# Side-chain replacements in a minibinder for an ankyrin repeat protein

The target is an ankyrin repeat family protein from the canis group.

Target sequence: MNQHLPKIYSVEDYYIQIFYCITQNNLSGLRSLINKLQELGVSLSTIMYEVRTSDVGDNLLIYAVRQKKLDIVRFLLSIGADSNFTNYNDETPLSISVKNGSIDIAHAILIAQ

Starting binder sequence: MKAEPKEITIKYETEEEAEKYRKEAIKILEKLKKNGIESITLEGSDELKKKNEKLLKEFEKEVEEILKRQ

Structure prediction before any mutation:
Amino acid sequence: MNQHLPKIYSVEDYYIQIFYCITQNNLSGLRSLINKLQELGVSLSTIMYEVRTSDVGDNLLIYAVRQKKLDIVRFLLSIGADSNFTNYNDETPLSISVKNGSIDIAHAILIAQ
Amino acid sequence: MKAEPKEITIKYETEEEAEKYRKEAIKILEKLKKNGIESITLEGSDELKKKNEKLLKEFEKEVEEILKRQ
């Protein structure tokens, strides 16, 4: 037992930090956190489909679209995020990009389909 | 495998959102058409639909005229 009490990060702590990286447009931090989760044995599928916001059930892709973070949207699509995913309100990445007027994000989503 | 037809539903929860989302959708409508979108609808509560009836009918016409013309 070491002589101090190190802070222990749960998998859920990493999920909170992932959403924070998206909010702050921190792509390098996001890459690092996803890599760390995969090293801990969390599948990319779990990260992309099962990690959701508690309010409307956004996955990482929908959340990035809602936050209007084009570079992060492109990154998530490049690693296989589902461009047709639906949250608890039946919203999709495309429908949110349209209501936001985010033309570049809508185009990125359409190309990925 | 692609889903057919491609449709977009935009949910609004206030009168202000209905007008905002109509404006934003119109701005990118030609790009959506070029990418195969065939339908866009604004969906809200029954109360909001009554309050925004004129705007919603106008939006339906705008979408139909642009997305369905050759």
């Amino acid at each position: 037992m070491n002589q101090h009490l190190p802070k222990i990060y749960s998998v859920e702590d990493y999920y909170i930090q992932i959403f924070y990286c998206i909010t702050q447009n921190n792509l390098s931090g996001l890459r690092s956190l996803i890599n760390k989760l995969q090293e801990l044995g969390v599948s990319l599928s779990t990260i992309m489909y099962e990690v959701r916001t508690s309010d409307v059930g956004d996955n990482l892709l929908i959340y990035a679209v809602r936050q209007k973070k084009l570079d992060i949207v492109r990154f998530l699509l490049s690693i296989g995020a589902d461009s047709n995913f639906t949250n608890y309100n039946d919203e999709t990445p495309l429908s949110i990009s349209v209501k936001n007027g985010s033309i570049d994000i809508a185009h990125a989503i359409l190309i990925a389909q | 495998m692609k889903a057919e037809p491609k449709e977009i539903t935009i949910k609004y929860e206030t009168e202000e959102e209905a007008e905002k989302y109509r404006k934003e959708a119109i701005k990118i409508l030609e790009k959506l058409k070029k990418n195969g979108i065939e339908s866009i609808t604004l969906e809200g509560s029954d109360e909001l639909k009554k309050k925004n009836e004129k705007l919603l009918k106008e939006f339906e016409k705008e979408v139909e005229e642009i997305l369905k013309r050759q």

All structures and binding changes described here are computational predictions, and none has been checked by measurement.

## The binder's first strand and first helix

Is it true that Lys11Thr with Ile28Val would leave binding to the target unaffected? No, predicted binding drops. In the starting binder, Lys11 forms a salt bridge with target Asp90 and a hydrogen bond to the backbone of target Asn89, while Ile28, on the helix, lies against target Val98 and Ile103. The new design cannot be placed reliably, so its contacts offer no explanation and neither replacement can be singled out. The starting sequence remains the template, the best design so far, on which the next is built.

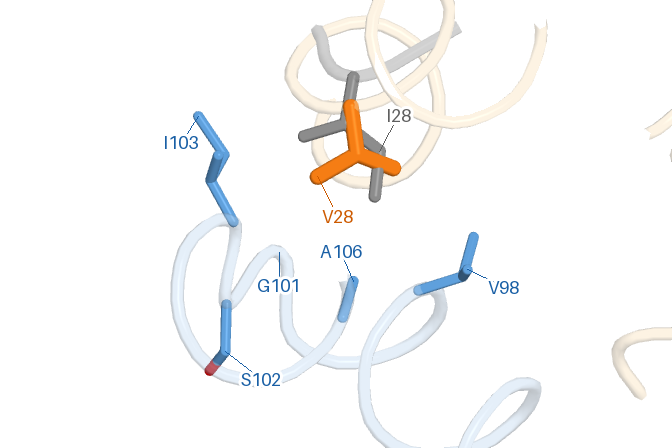
Ile28Val beside target Val98, Gly101, Ile103 and Ala106, with the old side chain gray, the new one orange and target residues blue. Dashes in these pictures mark polar contacts in a single prediction; the discussion ignores those that don't recur across predictions.

Might the Ala25Gly design be expected to bind the target more poorly? No; it is predicted to bind better. This helix position only grazes target Val98 with either residue, but contacts shift around it. Binder Ile8 gains target Val98, binder Leu32 moves from Val98 to target Ile103 and Ala106, and binder Glu24 leaves target Lys99 and Asn100. Removing the methyl group may let nearby hydrophobic side chains settle differently in this sequence. Ala25Gly enters the template.

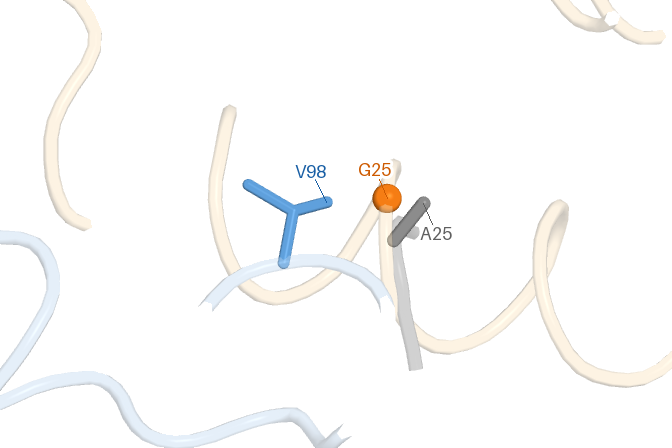
Ala25Gly beside target Val98.

Is Tyr21Gln likely to make the binder stickier toward the target? No, it is predicted to be far less sticky. Tyr21, on the binder's helix, rests against target Lys99, whereas the glutamine design has no dependable bound arrangement. An aromatic ring offers a broad surface to the hydrocarbon stem of a lysine, and a flexible, polar glutamine probably cannot substitute. The template keeps Tyr21.

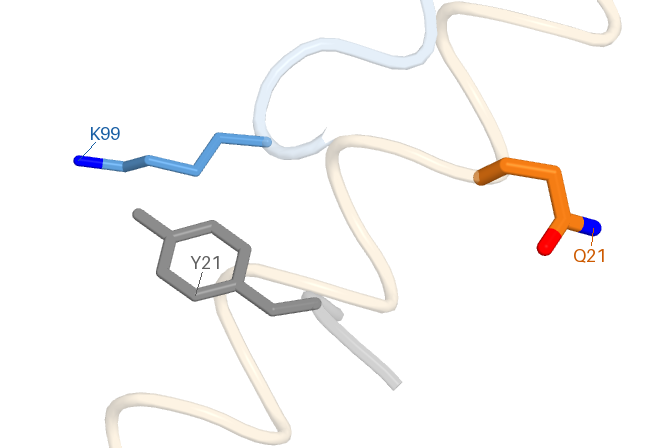
Tyr21Gln near target Lys99, with the variant laid onto the template's pose.

Does Lys6Ile with Lys11Ser strengthen how the binder holds onto the target? Yes, the pair strengthens modelled binding. On the binder's strand, Lys6 touches target Leu110 and Gln113, while Ile6 keeps only Leu110, a suitably nonpolar partner. Ser11 gives up the links to target Asn89 and Asp90 and merely brushes target Lys99. The salt bridge thus appears dispensable here, although the gain cannot be assigned to either replacement alone. Both join the template.

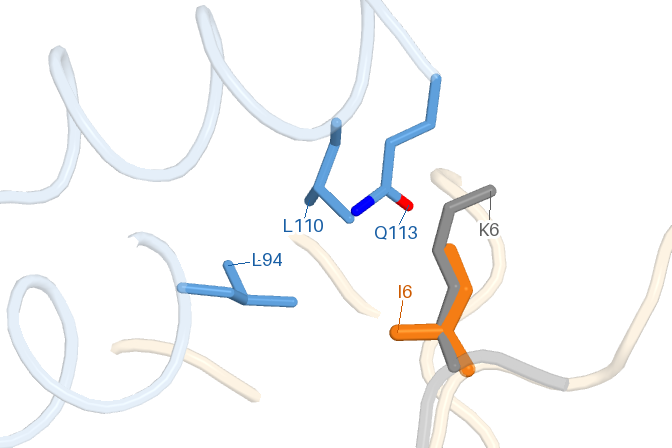
Lys6Ile beside target Leu94, Leu110 and Gln113.

What is the expected binding outcome of Glu24Gln with Gly25Ala? Improved binding is predicted. Binder Glu24 reaches only target Gly101, but Gln24 also meets target Lys99 and Asn100, where a helix turns into a loop. The restored Ala25 still just skims target Val98. Further along the binder's helix, Lys27 gains target Ile103 and Ile28 gains target Gly101. A neutral amide may suit the backbone carbonyls at a helix end better than a carboxylate does, though glutamine is not tested alone. Both replacements are carried forward.

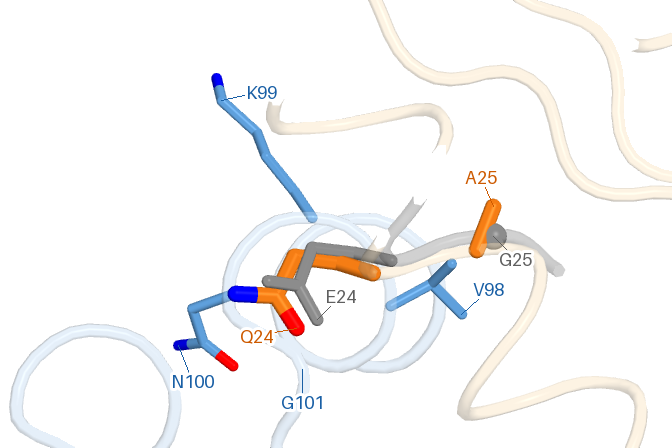
Glu24Gln and Gly25Ala beside target Val98, Lys99, Asn100 and Gly101.

Does the design with Ile8Lys and Lys31Met lose affinity for the target? Yes, much of the predicted affinity is lost. Binder Ile8 nestles against target Leu94, Ser95 and Val98, and binder Lys31 leans on target Ile103. No trustworthy complex emerges after the change. Putting a charge against the largely hydrophobic patch under the strand is a plausible cause, but the methionine may contribute. The template stands.

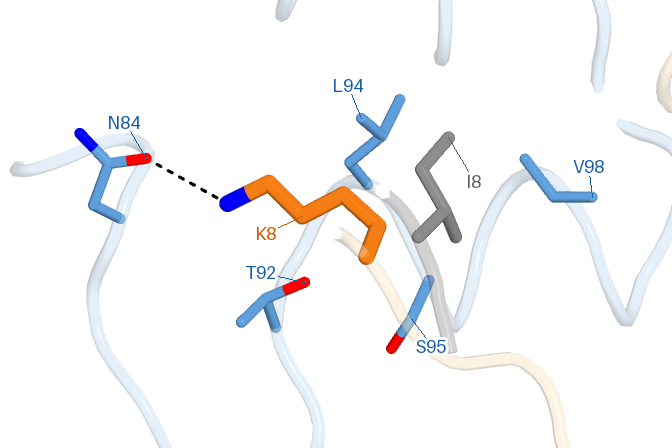
Ile8Lys among target residues including Leu94, Ser95 and Val98.

## The helix face along target residues 98 to 110

Is it true that Gln24Ile would leave binding unaffected? No, computed binding falls steeply. Binder Gln24 lies along target Lys99, Asn100 and Gly101, whereas Ile24 meets target Ile103 and His107 in a different docking arrangement. A branched, nonpolar side chain seems ill suited to the polar turn that glutamine occupies, and the new contacts apparently do not compensate. Gln24 stays in the template.

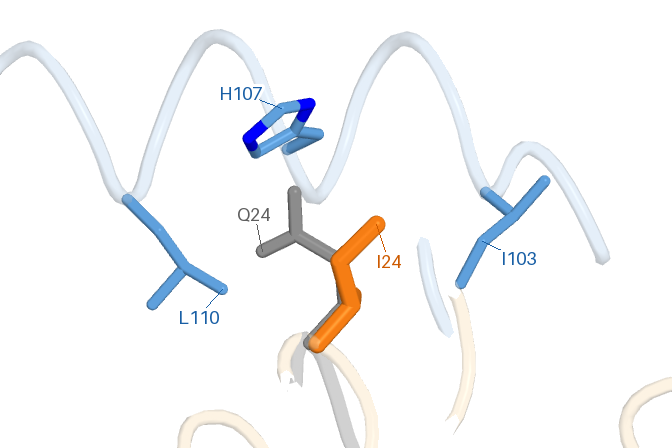
Gln24Ile near target Ile103, His107 and Leu110, with the old binder laid onto the new pose.

Might the Leu32Ile design be expected to bind more poorly? Yes, poorer binding is expected. Both isomers touch target Ile103, Ala106, His107 and Leu110, so the local partners do not explain the result. On the binder's strand, however, Ile6 loses target Leu110 and Ile8 loses target Val98. Branching closer to the helix backbone may alter the fit enough to loosen the neighbouring strand. The template keeps Leu32.

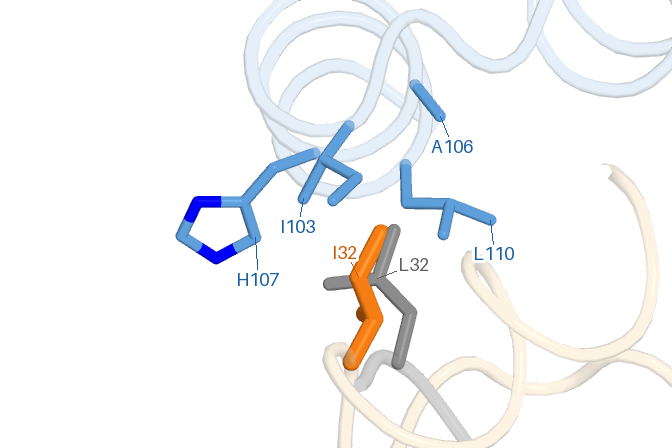
Leu32Ile beside target Ile103, Ala106, His107 and Leu110.

Is Met1Glu with Ile28Ala likely to make the binder stickier? No, predicted binding is about unchanged. The binder's first residue has no lasting target contact in either form. Ala28 retains target Val98 but falls short of target Gly101 and Ile103, and binder Ile8 loses its contact with Val98. These losses cost little overall, which suggests that position 28 does not need the full bulk of isoleucine. Neither replacement is kept.

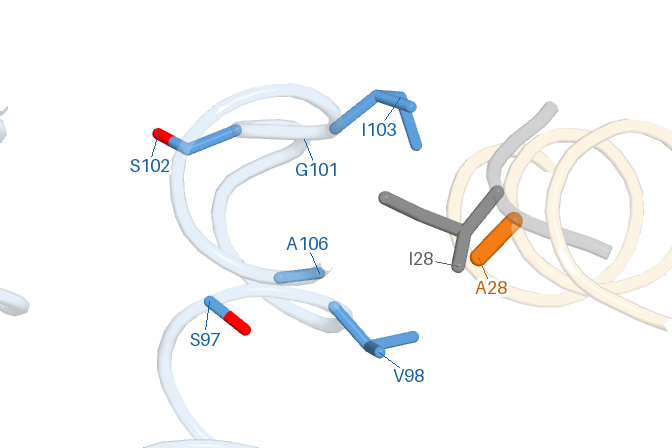
Ile28Ala among target residues including Val98, Gly101 and Ile103.

Does Thr9Ser with Ile28His strengthen the binder's hold? No, modelled binding gets much weaker. Thr9, on the binder's strand, hardly reaches target Ser95, while Ile28 fits among target Val98, Gly101 and Ile103. The new design's placement is uncertain. A site that tolerates alanine may still have trouble housing a wide, polar ring, although an effect of Ser9 on the strand cannot be excluded. The template is unchanged.

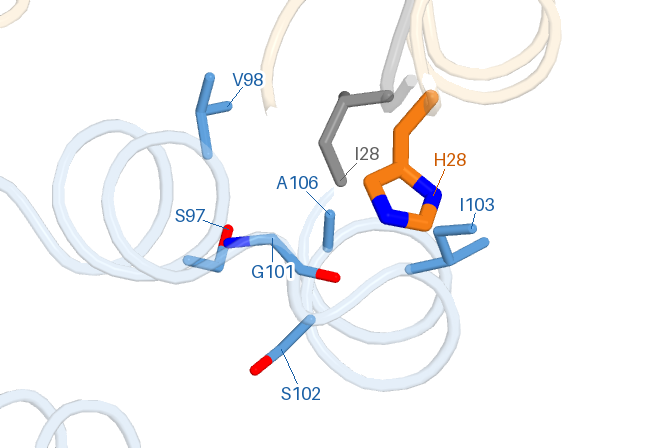
Ile28His near target Val98, Gly101 and Ile103, with the variant laid onto the template's pose.

## The amino terminus, the strand and the adjoining helix

What is the expected binding outcome of Met1His with Ile10Glu? Greatly diminished binding is predicted. Binder Met1 has no regular partner, but Ile10, on the strand, covers target Val98 and Lys99. Glutamate might look like a match for that lysine, yet no convincing complex results. The likelier effect is that a charge displaces useful nonpolar contact with the valine and the lysine's stem. Both replacements are set aside.

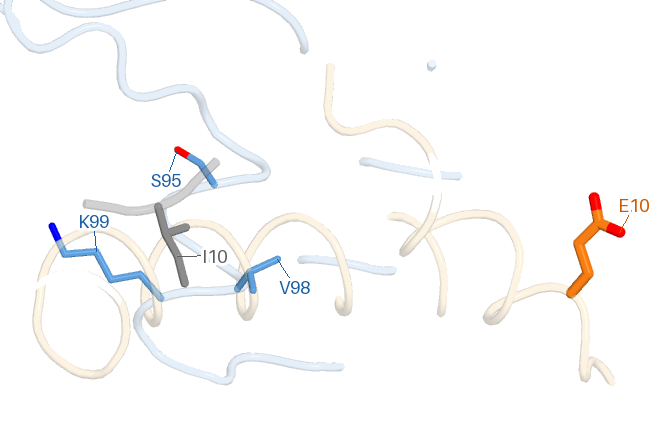
Ile10Glu near target Ser95, Val98 and Lys99, with the variant laid onto the template's pose.

Does the design with Met1Leu and Ile10Phe lose affinity? Yes, the predicted loss is large. Again the pair alters the binder's unengaged first residue and its contact with target Val98 and Lys99, and again the new contacts cannot be established. Since phenylalanine is hydrophobic, the result suggests that size and shape also matter at position 10, where a rigid ring may not fit. The template stays as it is.

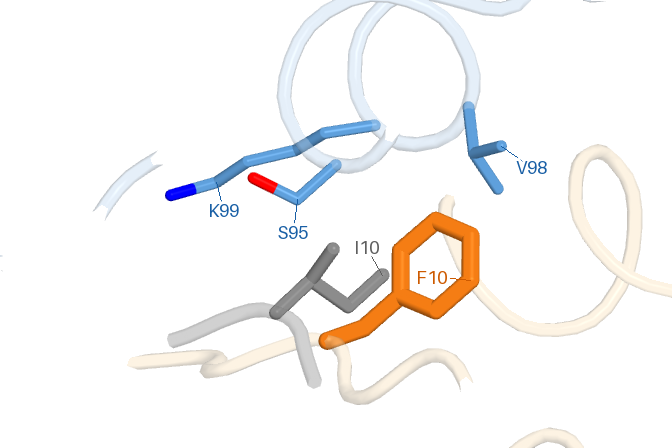
Ile10Phe beside target Ser95, Val98 and Lys99.

Is it true that Gln24Leu with Lys31Glu would leave binding unaffected? No, binding is predicted to drop sharply. Binder position 24 trades target Lys99, Asn100 and Gly101 for His107, and position 31 trades target Ile103 for Leu94. Binder Ile28 also loses target Gly101, and binder Leu32 loses target Ile103. The helix appears displaced, echoing the other nonpolar replacement at 24, though the charge reversal may share responsibility. Neither is adopted.

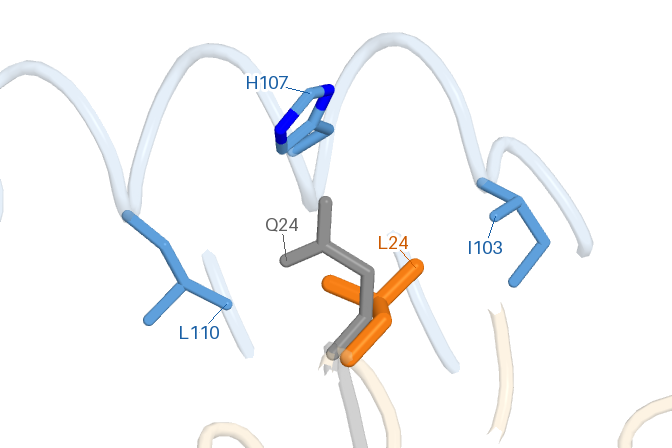
Gln24Leu near target Ile103, His107 and Leu110, with the old binder laid onto the new pose.

Might the Lys2Gln design be expected to bind more poorly? No; computed binding is similar. Position 2 lies in the binder's amino-terminal loop, where neither lysine nor glutamine engages the target consistently. Removing this charge presumably leaves the interface undisturbed. The template retains Lys2.

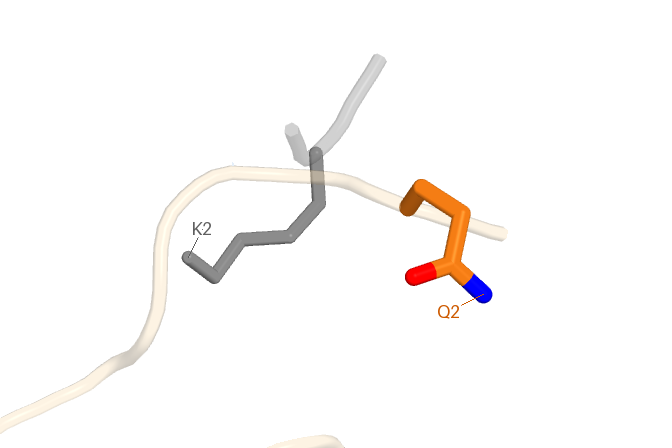
Lys2Gln, with the old binder laid onto the new pose and no target residue close enough to draw.

Is Leu32Gly likely to make the binder stickier? No, it is expected to be much less sticky. Binder Leu32 spans target Ile103, Ala106, His107 and Leu110, while glycine manages only a faint touch on His107. Binder Ile28 also parts from target Gly101. Deleting the side chain probably leaves a hydrophobic patch uncovered, and glycine may loosen this end of the binder's helix. Leu32 remains in the template.

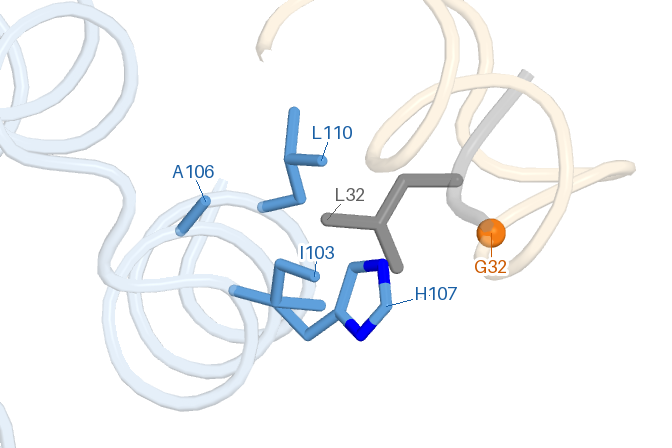
Leu32Gly beside target Ile103, Ala106, His107 and Leu110.

Does Met1Thr with Ile10His strengthen the binder's hold? No, predicted binding becomes far weaker. The contact of binder Ile10 with target Val98 and Lys99 gives way to an unresolved arrangement, perhaps because histidine is both polar and ring-shaped. Each replacement at 10 comes with one at 1, so none is isolated, but Met1's lack of a stable target contact points toward position 10. The template is retained.

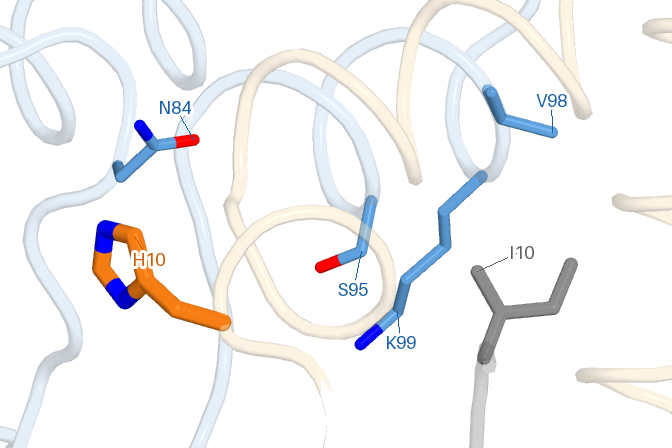
Ile10His near target Asn84, Ser95, Val98 and Lys99, with the variant laid onto the template's pose.

What is the expected binding outcome of Gln24Asn with Leu32His? Diminished binding is predicted. Binder Asn24 stays against target Asn100 and Gly101 and now hydrogen-bonds to the backbone of target Lys99. Binder His32 hydrogen-bonds to the backbone of target Ile103 and keeps leucine's partners except Ala106, while binder Ile6 loses target Leu110. The new bonds may not repay the lost packing and the cost of burying a polar ring. Neither replacement is carried forward.

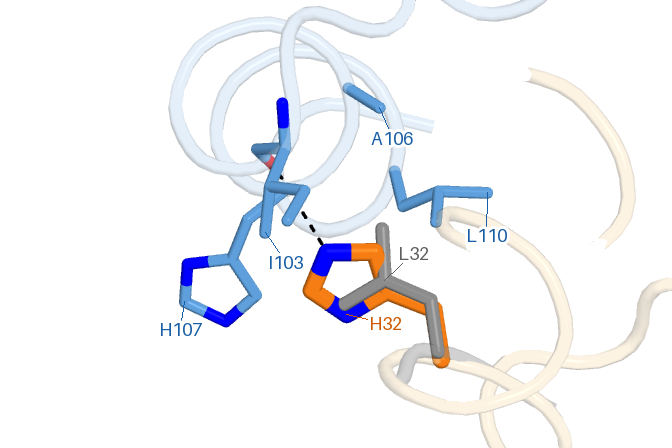
Leu32His beside target Ile103, Ala106, His107 and Leu110.

## The whole interface

The best design overall carries Lys6Ile, Lys11Ser and Glu24Gln, with position 25 back at alanine. It is predicted to bind far better than the start, through a confidently modelled interface.

Final binder sequence: MKAEPIEITISYETEEEAEKYRKQAIKILEKLKKNGIESITLEGSDELKKKNEKLLKEFEKEVEEILKRQ

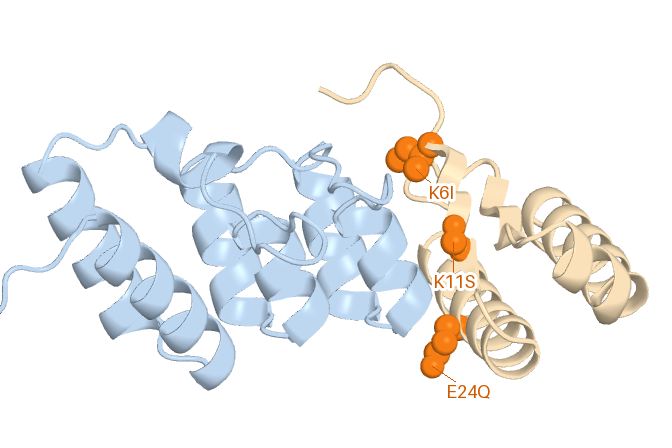
The final complex, with the target pale blue, the binder pale orange and side chains that differ from the start as orange spheres.

The predictions favor well-fitted aliphatic side chains over the target's hydrophobic surface. On the binder's strand, that means Ile8 against target Leu94, Ser95 and Val98, Ile10 against target Val98 and Lys99, and possibly Ile6 against target Leu110. On the helix, Leu32 covers target Ile103, Ala106, His107 and Leu110, and even its isomer fares worse. Position 28 appears to accept isoleucine or alanine, although valine, paired with Thr11, does less well.

Around target Lys99, Asn100 and Gly101, the predictions favor the binder's aromatic Tyr21 and neutral, polar Gln24. Binder positions 1 and 2 seem to matter little, and a salt bridge from position 11 is not required.

The predictions argue against branched nonpolar residues at binder position 24, glutamine at 21 and glycine at 32. With less certainty, because the replacements come in pairs, they also disfavor charges at 8 and 10 and rings at 10, 28 and 32.